# Shaping a nanobody against ribosomal protein S12

The nanobody covers a mostly helical surface of 40S ribosomal protein S12 from Andropogonodae, where leucine, alanine and tyrosine side chains lie among acidic and basic ones.

Target sequence: MDLMTALQLVMKKSSAHDGLVKGLREAAKAIEKHAAQLCVLAEDCDQPDYVKLVKALCAEHNVHLVTVPAAKTLGEWAGLCKIDSEGKARKVVGCSCVVVKDYGEESEGLNIVQEYVKSH

Starting nanobody: QVQLVESGGGLVQAGGSLRLSCAASGITIRRLLMAWYRQDPGKQRALVARIFNKAFIDYDDSVKGRFTISRDNAKNTVHLQMNSLKPEDTAVYYCNALDFSENRNYWGQGTQVTVSS

In silico complex, binder last:
């Protein structure tokens, strides 16, 4: 299982336990409050100063940061979408940053993510 | 009643130094992006330097190596050390604070810096 697939699984499990904080401002607040276990950041974010702020907060608080290519991908993984009559995600709202506060259930995906952040 | 008060401006010979200070009251600066801007007559304010923490410090290319921004969270102050001053550094300098969580900017009244050749 690759890192991106593992990360998607971890975010799905965390979402089921209300463990995701979504958006750049809410992510920054969670990091400042020492509530963040992982920060996930989209590479295509159109707010570079806010991205730089989140990265600086992660560095100060020793919060591990993982990037993903697209905010739409991150929005879908965080559940910011509508499910159509065919069960497909539609009207995906992009999300530039998600903080994981609570990983929720243990999984193979969580083990992979934790080993990745431990080696970095 | 947030206030930012600049001091340390004045007249200086080219090649000289000045240290600008910005004292904040009514707000704690620890979690704010602090900045210095300059304004030339008839122009919009331009960023000179900004600081959040050790991992987030930026300078305009024209001042890199000559100016140093620093902050003292305990005294609630920000400084701009201006070395090797040139006549083109002449401007009004403003302290700025940005609160990202509320998307609010605060501005000082400005301090004049004049560099004679």
């Amino acid at each position: 299982m690759d890192l991106m697939t593992a990360l998607q699984l971890v975010m799905k499990k965390s979402s089921a336990h209300d463990g995701l904080v979504k958006g750049l401002r809410e992510a920054a607040k969670a990091i400042e409050k020492h509530a963040a276990q992982l920060c996930v950041l989209a590479e295509d974010c159109d707010q570079p100063d806010y991205v730089k702020l989140v990265k600086a907060l992660c560095a100060e608080h020793n919060v591990h940061l993982v990037t993903v290519p697209a905010a739409k991908t991150l929005g879908e993984w965080a559940g910011l979408c509508k499910i159509d009559s065919e069960g497909k995600a539609r009207k995906v709202v992009g999300c530039s940053c998600v903080v994981v506060k609570d990983y929720g259930e243990e999984s193979e995906g969580l083990n992979i993510v934790q080993e990745y952040v431990k080696s970095h | 009643q947030v206030q930012l008060v600049e001091s340390g401006g004045g007249l200086v010979q080219a090649g000289g130094s000045l240290r600008l200070s910005c004292a904040a009251s009514g707000i704690t600066i620890r979690r704010l992006l602090m900045a210095w801007y300059r304004q030339d007559p008839g122009k919009q304010r331009a960023l000179v330097a900004r600081i959040f923490n050790k991992a987030f410090i930026d300078y305009d290319d024209s001042v890199k190596g000559r100016f140093t921004i620093s902050r003292d969270n305990a005294k609630n102050t920000v400084h701009l050390q201006m070395n090797s001053l040139k006549p083109e550094d002449t401007a009004v300098y403003y302290c700025n604070a940005l609160d990202f969580s509320e998307n609010r900017n605060y501005w000082g009244q400005g301090t004049q810096v004049t560099v004679s050749s």

Every complex described here is a computed model, and every binding outcome is a prediction drawn from those models, not a measurement. Residues are numbered sequentially along each chain, with no antibody numbering scheme.

At the start, all three binding loops touch the target. In CDR1, R31 meets target E32 and E60. In CDR2, F52, A55 and F56 cover the target helix bearing L53, A56 and L57, while N53 hydrogen-bonds to it, and R50 and D58 pair with target D49 and K52. In CDR3, F100 rests against target D49, Y50 and L53. Each design makes its swaps in the best nanobody so far, called the parent, and is compared with it.

1. What does F52K do in CDR2? Predicted affinity decreases sharply, and the parent stays. Binder F52 lies against target L53 and L57, whereas the lysine version cannot be placed with confidence. A likely reason is that lysine removes a broad nonpolar ring and brings a charge to leucines that cannot compensate for it.

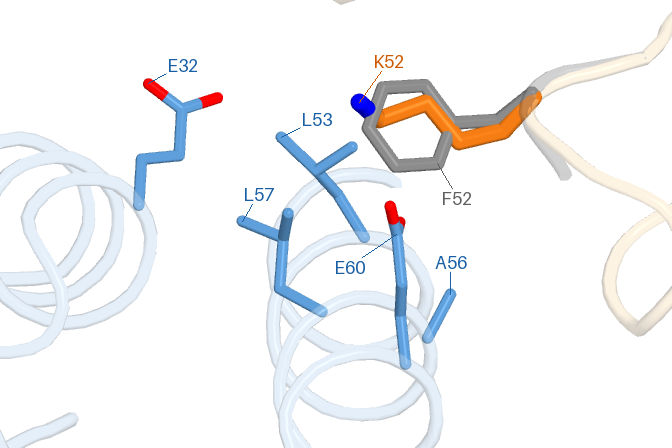
F52K overlaid on the parent's pose, with the old side chain gray, the new one orange, and target residues including L53 and L57 blue. Here and below, any dashes link polar atoms that lie close in one sampled model; the description keeps to bonds found in a majority of the models.

2. How does F100V fare in CDR3? It is expected to enhance affinity, and this design becomes the parent. Phenylalanine touches target D49, Y50 and L53; valine keeps Y50 and L53 and trades D49 for L24. Binder S101 also gains contact with target L24. The smaller nonpolar side chain may let the loop settle closer to the leucines.

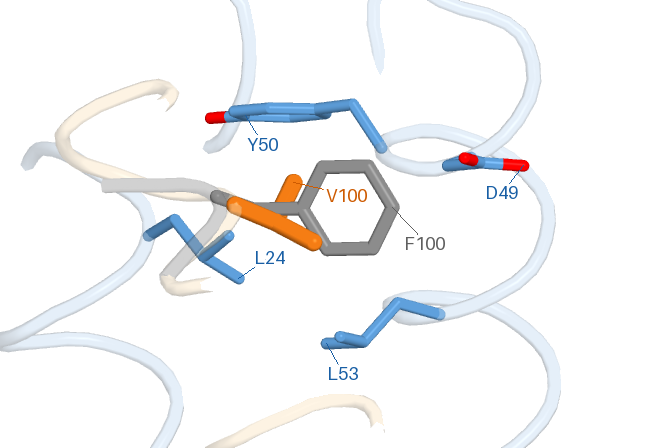
F100V, with the old binder overlaid on the new pose, near target L24, D49, Y50 and L53.

3. What follows from R31Q/V100D, in CDR1 and CDR3? The pair is expected to hurt badly and is dropped. In the parent, R31 touches target K29 and forms a salt bridge with E32, while V100 sits among target L24, Y50 and L53. No reliable arrangement emerges after the swaps. Losing the bridge or putting an acid into that nonpolar patch could each be responsible.

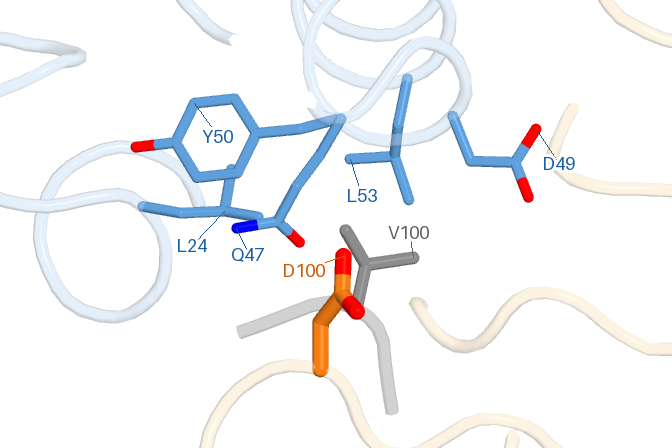
V100D on the parent's pose, near target L24, D49, Y50 and L53.

4. Does R50N in CDR2 change the picture? By the model, this design is far less likely to bind, so arginine stays. Binder R50 forms a salt bridge with target D49, although it also lies near the like charge of target K52. With asparagine, the nanobody's position is uncertain. A short, neutral amide probably cannot replace that charge pairing.

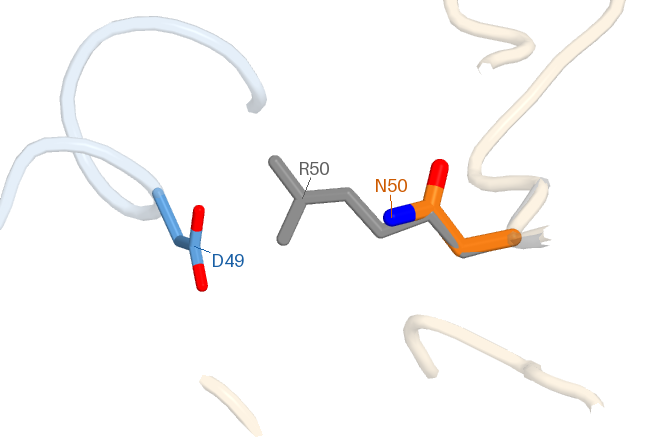
R50N on the parent's pose, beside target D49.

5. What about F56I, also in CDR2? It is predicted to destabilize the complex greatly and is not kept. The ring of binder F56 spreads over target K52, L53 and A56, and the variant yields no dependable contacts to compare. Isoleucine is nonpolar too, which suggests that the ring's size or flat shape matters here.

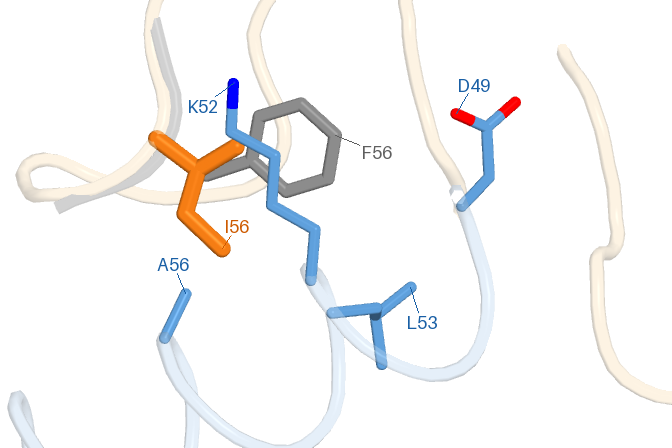
F56I on the parent's pose, near target D49, K52, L53 and A56.

6. How does the complex respond to D58Q in CDR2? Predicted affinity falls steeply, and the parent stands. Binder D58 makes a salt bridge with target K52, while the glutamine design finds no convincing fit. Glutamine can form hydrogen bonds but is neutral, so the negative charge seems to be what counts.

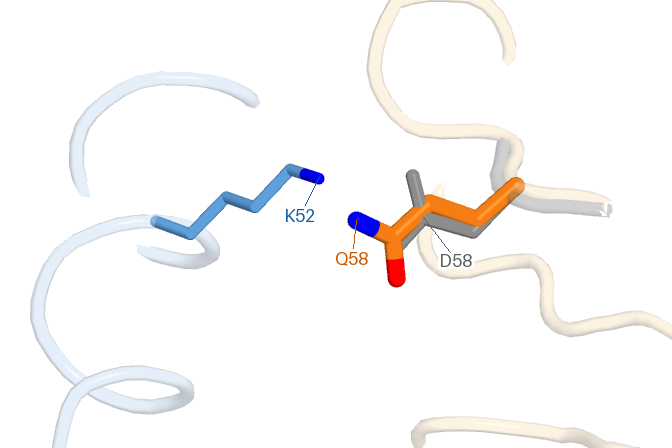
D58Q on the parent's pose, beside target K52.

7. What happens with R31Y/F52I, across CDR1 and CDR2? These swaps are expected to reduce affinity severely, and neither is kept. The parent's R31 pairs with target E32, and its F52 covers target L53 and L57; the new contacts cannot be read reliably. Tyrosine removes a charge and isoleucine offers less surface, but their effects cannot be separated.

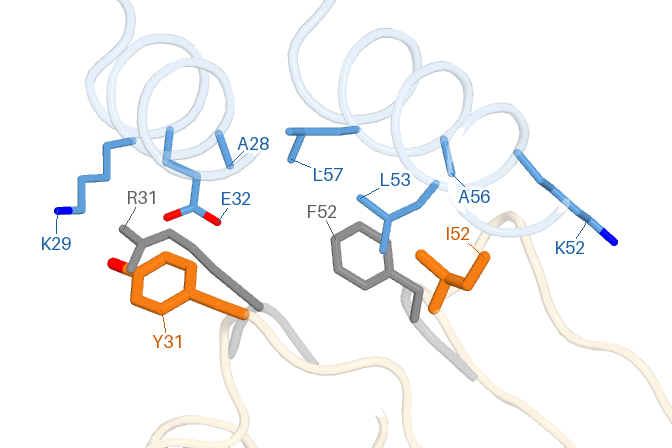
R31Y/F52I on the parent's pose, near target K29, E32, L53 and L57.

8. Where does V100H take CDR3? The model makes binding much less likely, and valine remains. Binder V100 nestles against target L24, Y50 and L53, but the histidine design has no well-defined placement. Histidine is larger and more polar. Taken with the phenylalanine result, this suggests that the patch prefers a compact nonpolar side chain.

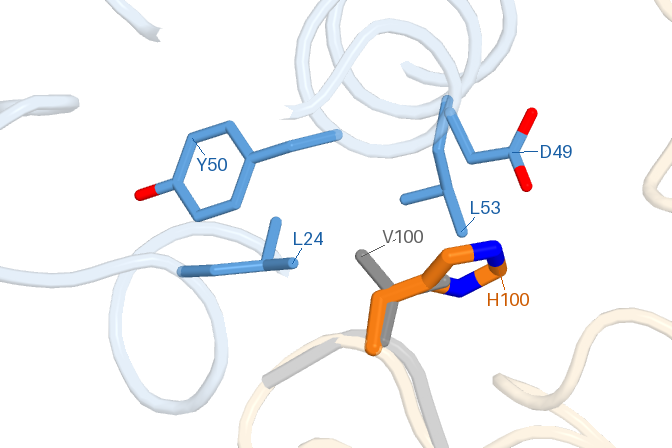
V100H on the parent's pose, near target L24, D49, Y50 and L53.

9. What is the effect of A55R/S101A, in CDR2 and CDR3? A large decrease in predicted affinity leaves the parent in place. Binder A55 touches target A56, while binder S101 touches target L24 and hydrogen-bonds to R25. The variant cannot be positioned with confidence. Arginine may crowd the helix and alanine gives up a hydroxyl, though this design alone cannot apportion the loss.

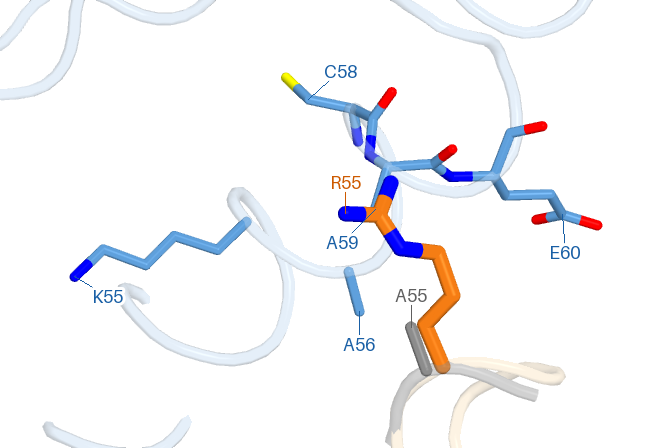
A55R on the parent's pose, near target K55, A56, A59 and E60.

10. How does R31H/L98R, in CDR1 and CDR3, compare? It is expected to hurt, and the parent is retained. Binder H31 touches target A28 and E32 instead of K29 and E32, with a hydrogen bond to E32 replacing the salt bridge. Binder L98 only grazes target D49, whereas R98 forms a salt bridge with it. That gain may add little because binder R50 already pairs with this acid in the parent, but neither swap is tested alone.

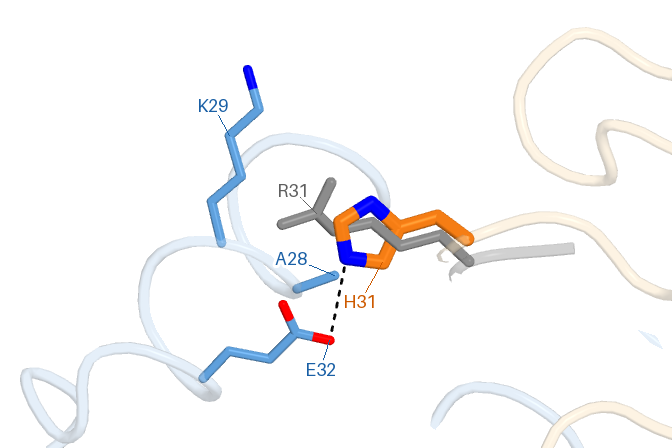
R31H beside target A28, K29 and E32.

11. What does N53V bring to CDR2? The complex is predicted to be far less stable, so asparagine stays. Binder N53 lies against target A56 and E60, hydrogen-bonding to E60 and to the backbone of A56. The valine design gives no trustworthy geometry. Its side chain cannot make hydrogen bonds, which plausibly explains the loss.

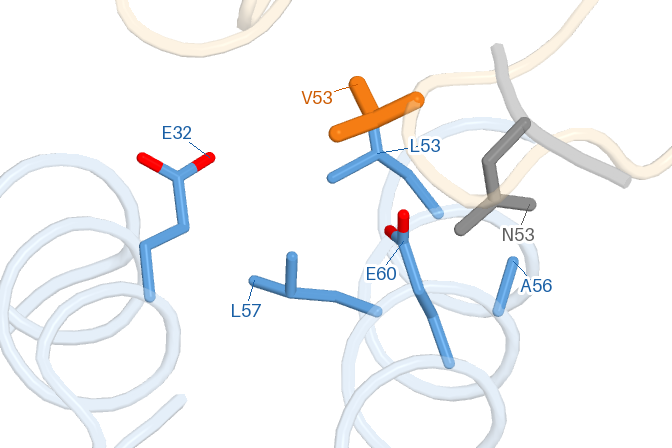
N53V on the parent's pose, near target A56, L57 and E60.

12. What comes of R50K/S101A, in CDR2 and CDR3? Predicted affinity increases, and both swaps pass into the new parent. Binder K50 keeps the salt bridge with target D49 without arginine's close approach to target K52, which may ease repulsion. Binder A101 loses serine's hydrogen bond to target R25 but rests against both L24 and R25. Neither swap can take sole credit, although the tolerance of S101A here points toward A55R as the trouble in design 9.

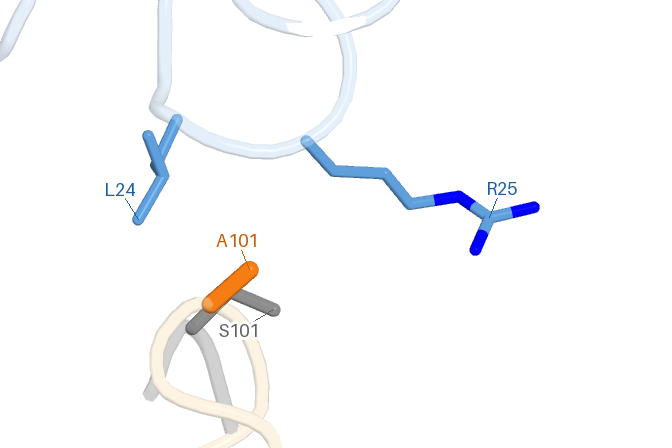
S101A beside target L24 and R25.

13. How does N53L play out in CDR2? It is expected to reduce affinity greatly and is set aside. The parent's N53 still hydrogen-bonds to target E60 and the A56 backbone, while leucine's contacts remain uncertain. Leucine is close to asparagine in size, so together with valine it suggests a need for polar groups here.

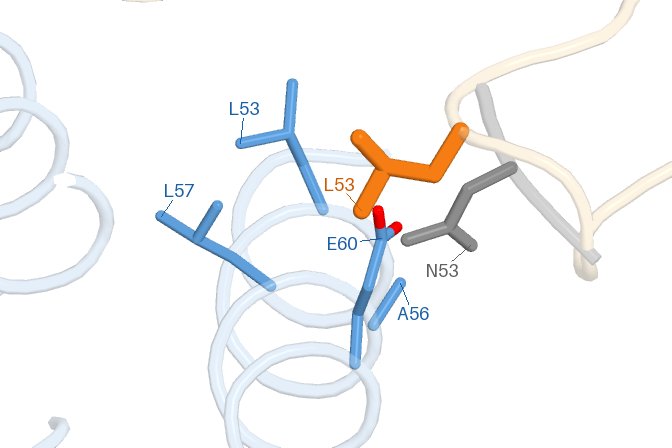
N53L beside target L53, A56, L57 and E60.

14. What if CDR1 carries L33Y? This design is much less likely to bind, by the model, and leucine is kept. Binder L33 sits against target D49, the partner of binder K50. No clear binding arrangement is found with tyrosine. Its longer, rigid ring may crowd the helix or disturb the neighbouring salt bridge.

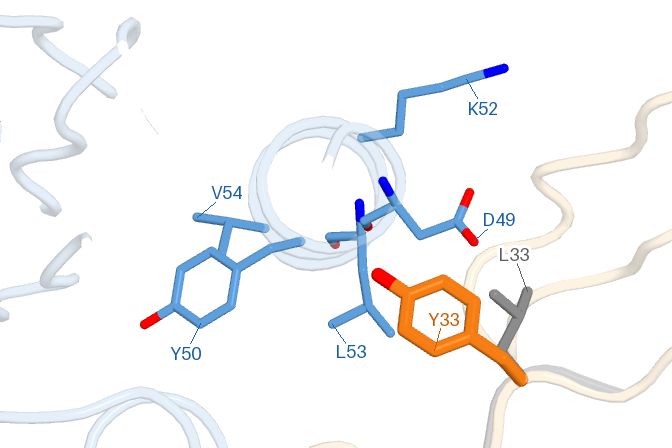
L33Y on the parent's pose, near target D49, Y50 and L53.

15. Do the CDR2 and CDR3 swaps F56N/N103L make a difference? They are predicted to destabilize the complex severely, and the parent holds. Binder F56 now covers target D49, K52 and L53, whereas binder N103 merely brushes target Q47. The variant's placement is unresolved. Given F56I, losing the ring is the likelier cause, though N103L may contribute.

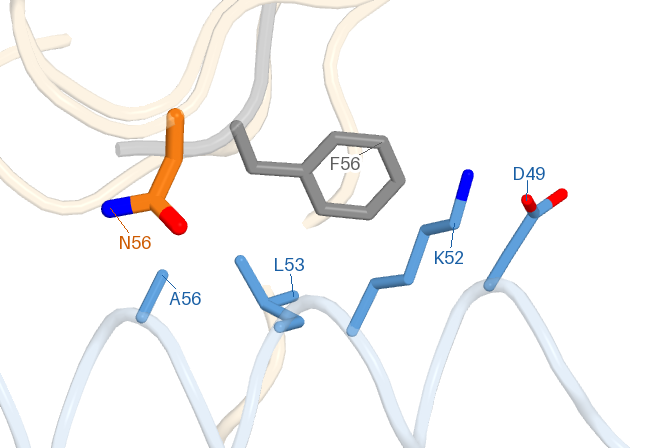
F56N beside target D49, K52, L53 and A56.

16. What results from L33H/E102Y, in CDR1 and CDR3? Predicted affinity drops a long way, and both swaps are discarded. Binder L33 contacts target D49, and binder E102 scarcely reaches target R25; the model offers no firm view of their replacements. The result echoes L33Y and may reflect a poor fit for rings at binder position 33, but E102Y cannot be ruled out.

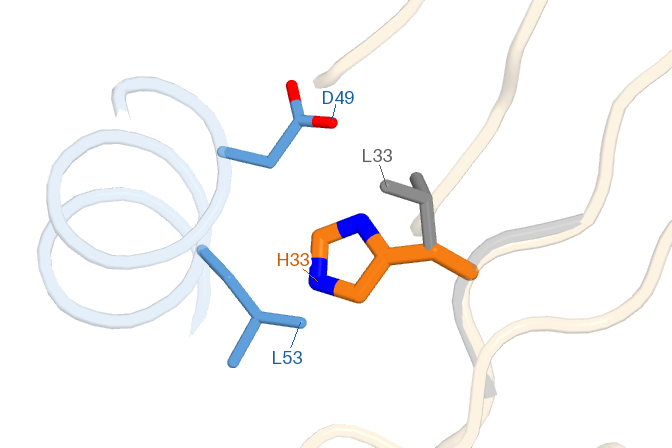
L33H on the parent's pose, near target D49 and L53.

17. How does CDR2 take F52S/N53A? The pair is expected to hurt greatly, leaving the parent unchanged. Binder F52 covers target L53 and L57, and binder N53 hydrogen-bonds to target A56 and E60. The smaller replacements yield no credible complex. They remove both a nonpolar ring and an amide, and the earlier single swaps suggest that either loss could suffice.

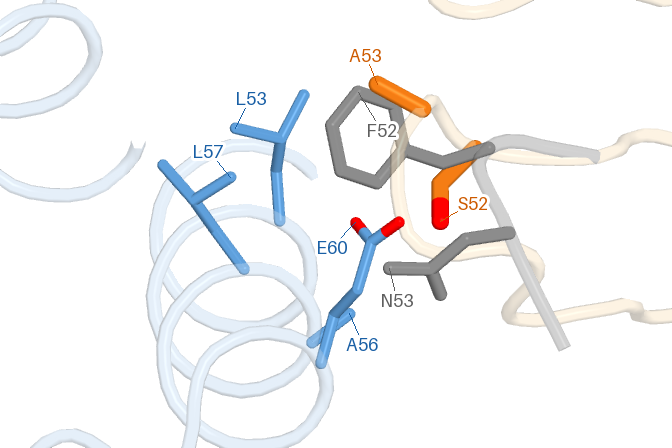
F52S/N53A on the parent's pose, near target L53, A56, L57 and E60.

The best overall is design 12, which carries R50K/F100V/S101A. By the model it is far more likely to bind than the starting nanobody, although confidence in its interface is only moderate.

Final nanobody: QVQLVESGGGLVQAGGSLRLSCAASGITIRRLLMAWYRQDPGKQRALVAKIFNKAFIDYDDSVKGRFTISRDNAKNTVHLQMNSLKPEDTAVYYCNALDVAENRNYWGQGTQVTVSS

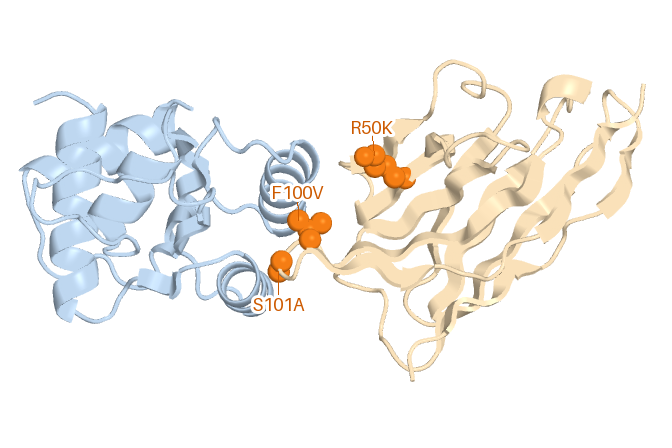
The whole final complex, with the target pale blue, the binder pale orange and the R50K/F100V/S101A side chains as orange spheres.

The predictions favor a binder that covers the nonpolar patch around target L53 from two loops. CDR2 supplies aromatic rings at F52 and F56, while CDR3 does best with the compact, nonpolar V100, which also reaches target L24 and Y50. Beside it, binder A101 is compatible with target L24 and R25.

Around that patch, they favor matched polar partners: a positive charge at binder position 50 for target D49, an acid at binder position 58 for target K52, and binder N53 for hydrogen bonds to target E60 and the A56 backbone. Binder R31 opposite target E32 and the small binder A55 also look worth keeping, though both are changed only alongside other swaps.

The changes to avoid, by these predictions, are removing either CDR2 ring at the interface, neutralizing binder position 50 or 58, making position 53 nonpolar, putting a bulky or polar side chain at 100, and replacing binder L33 with a ring.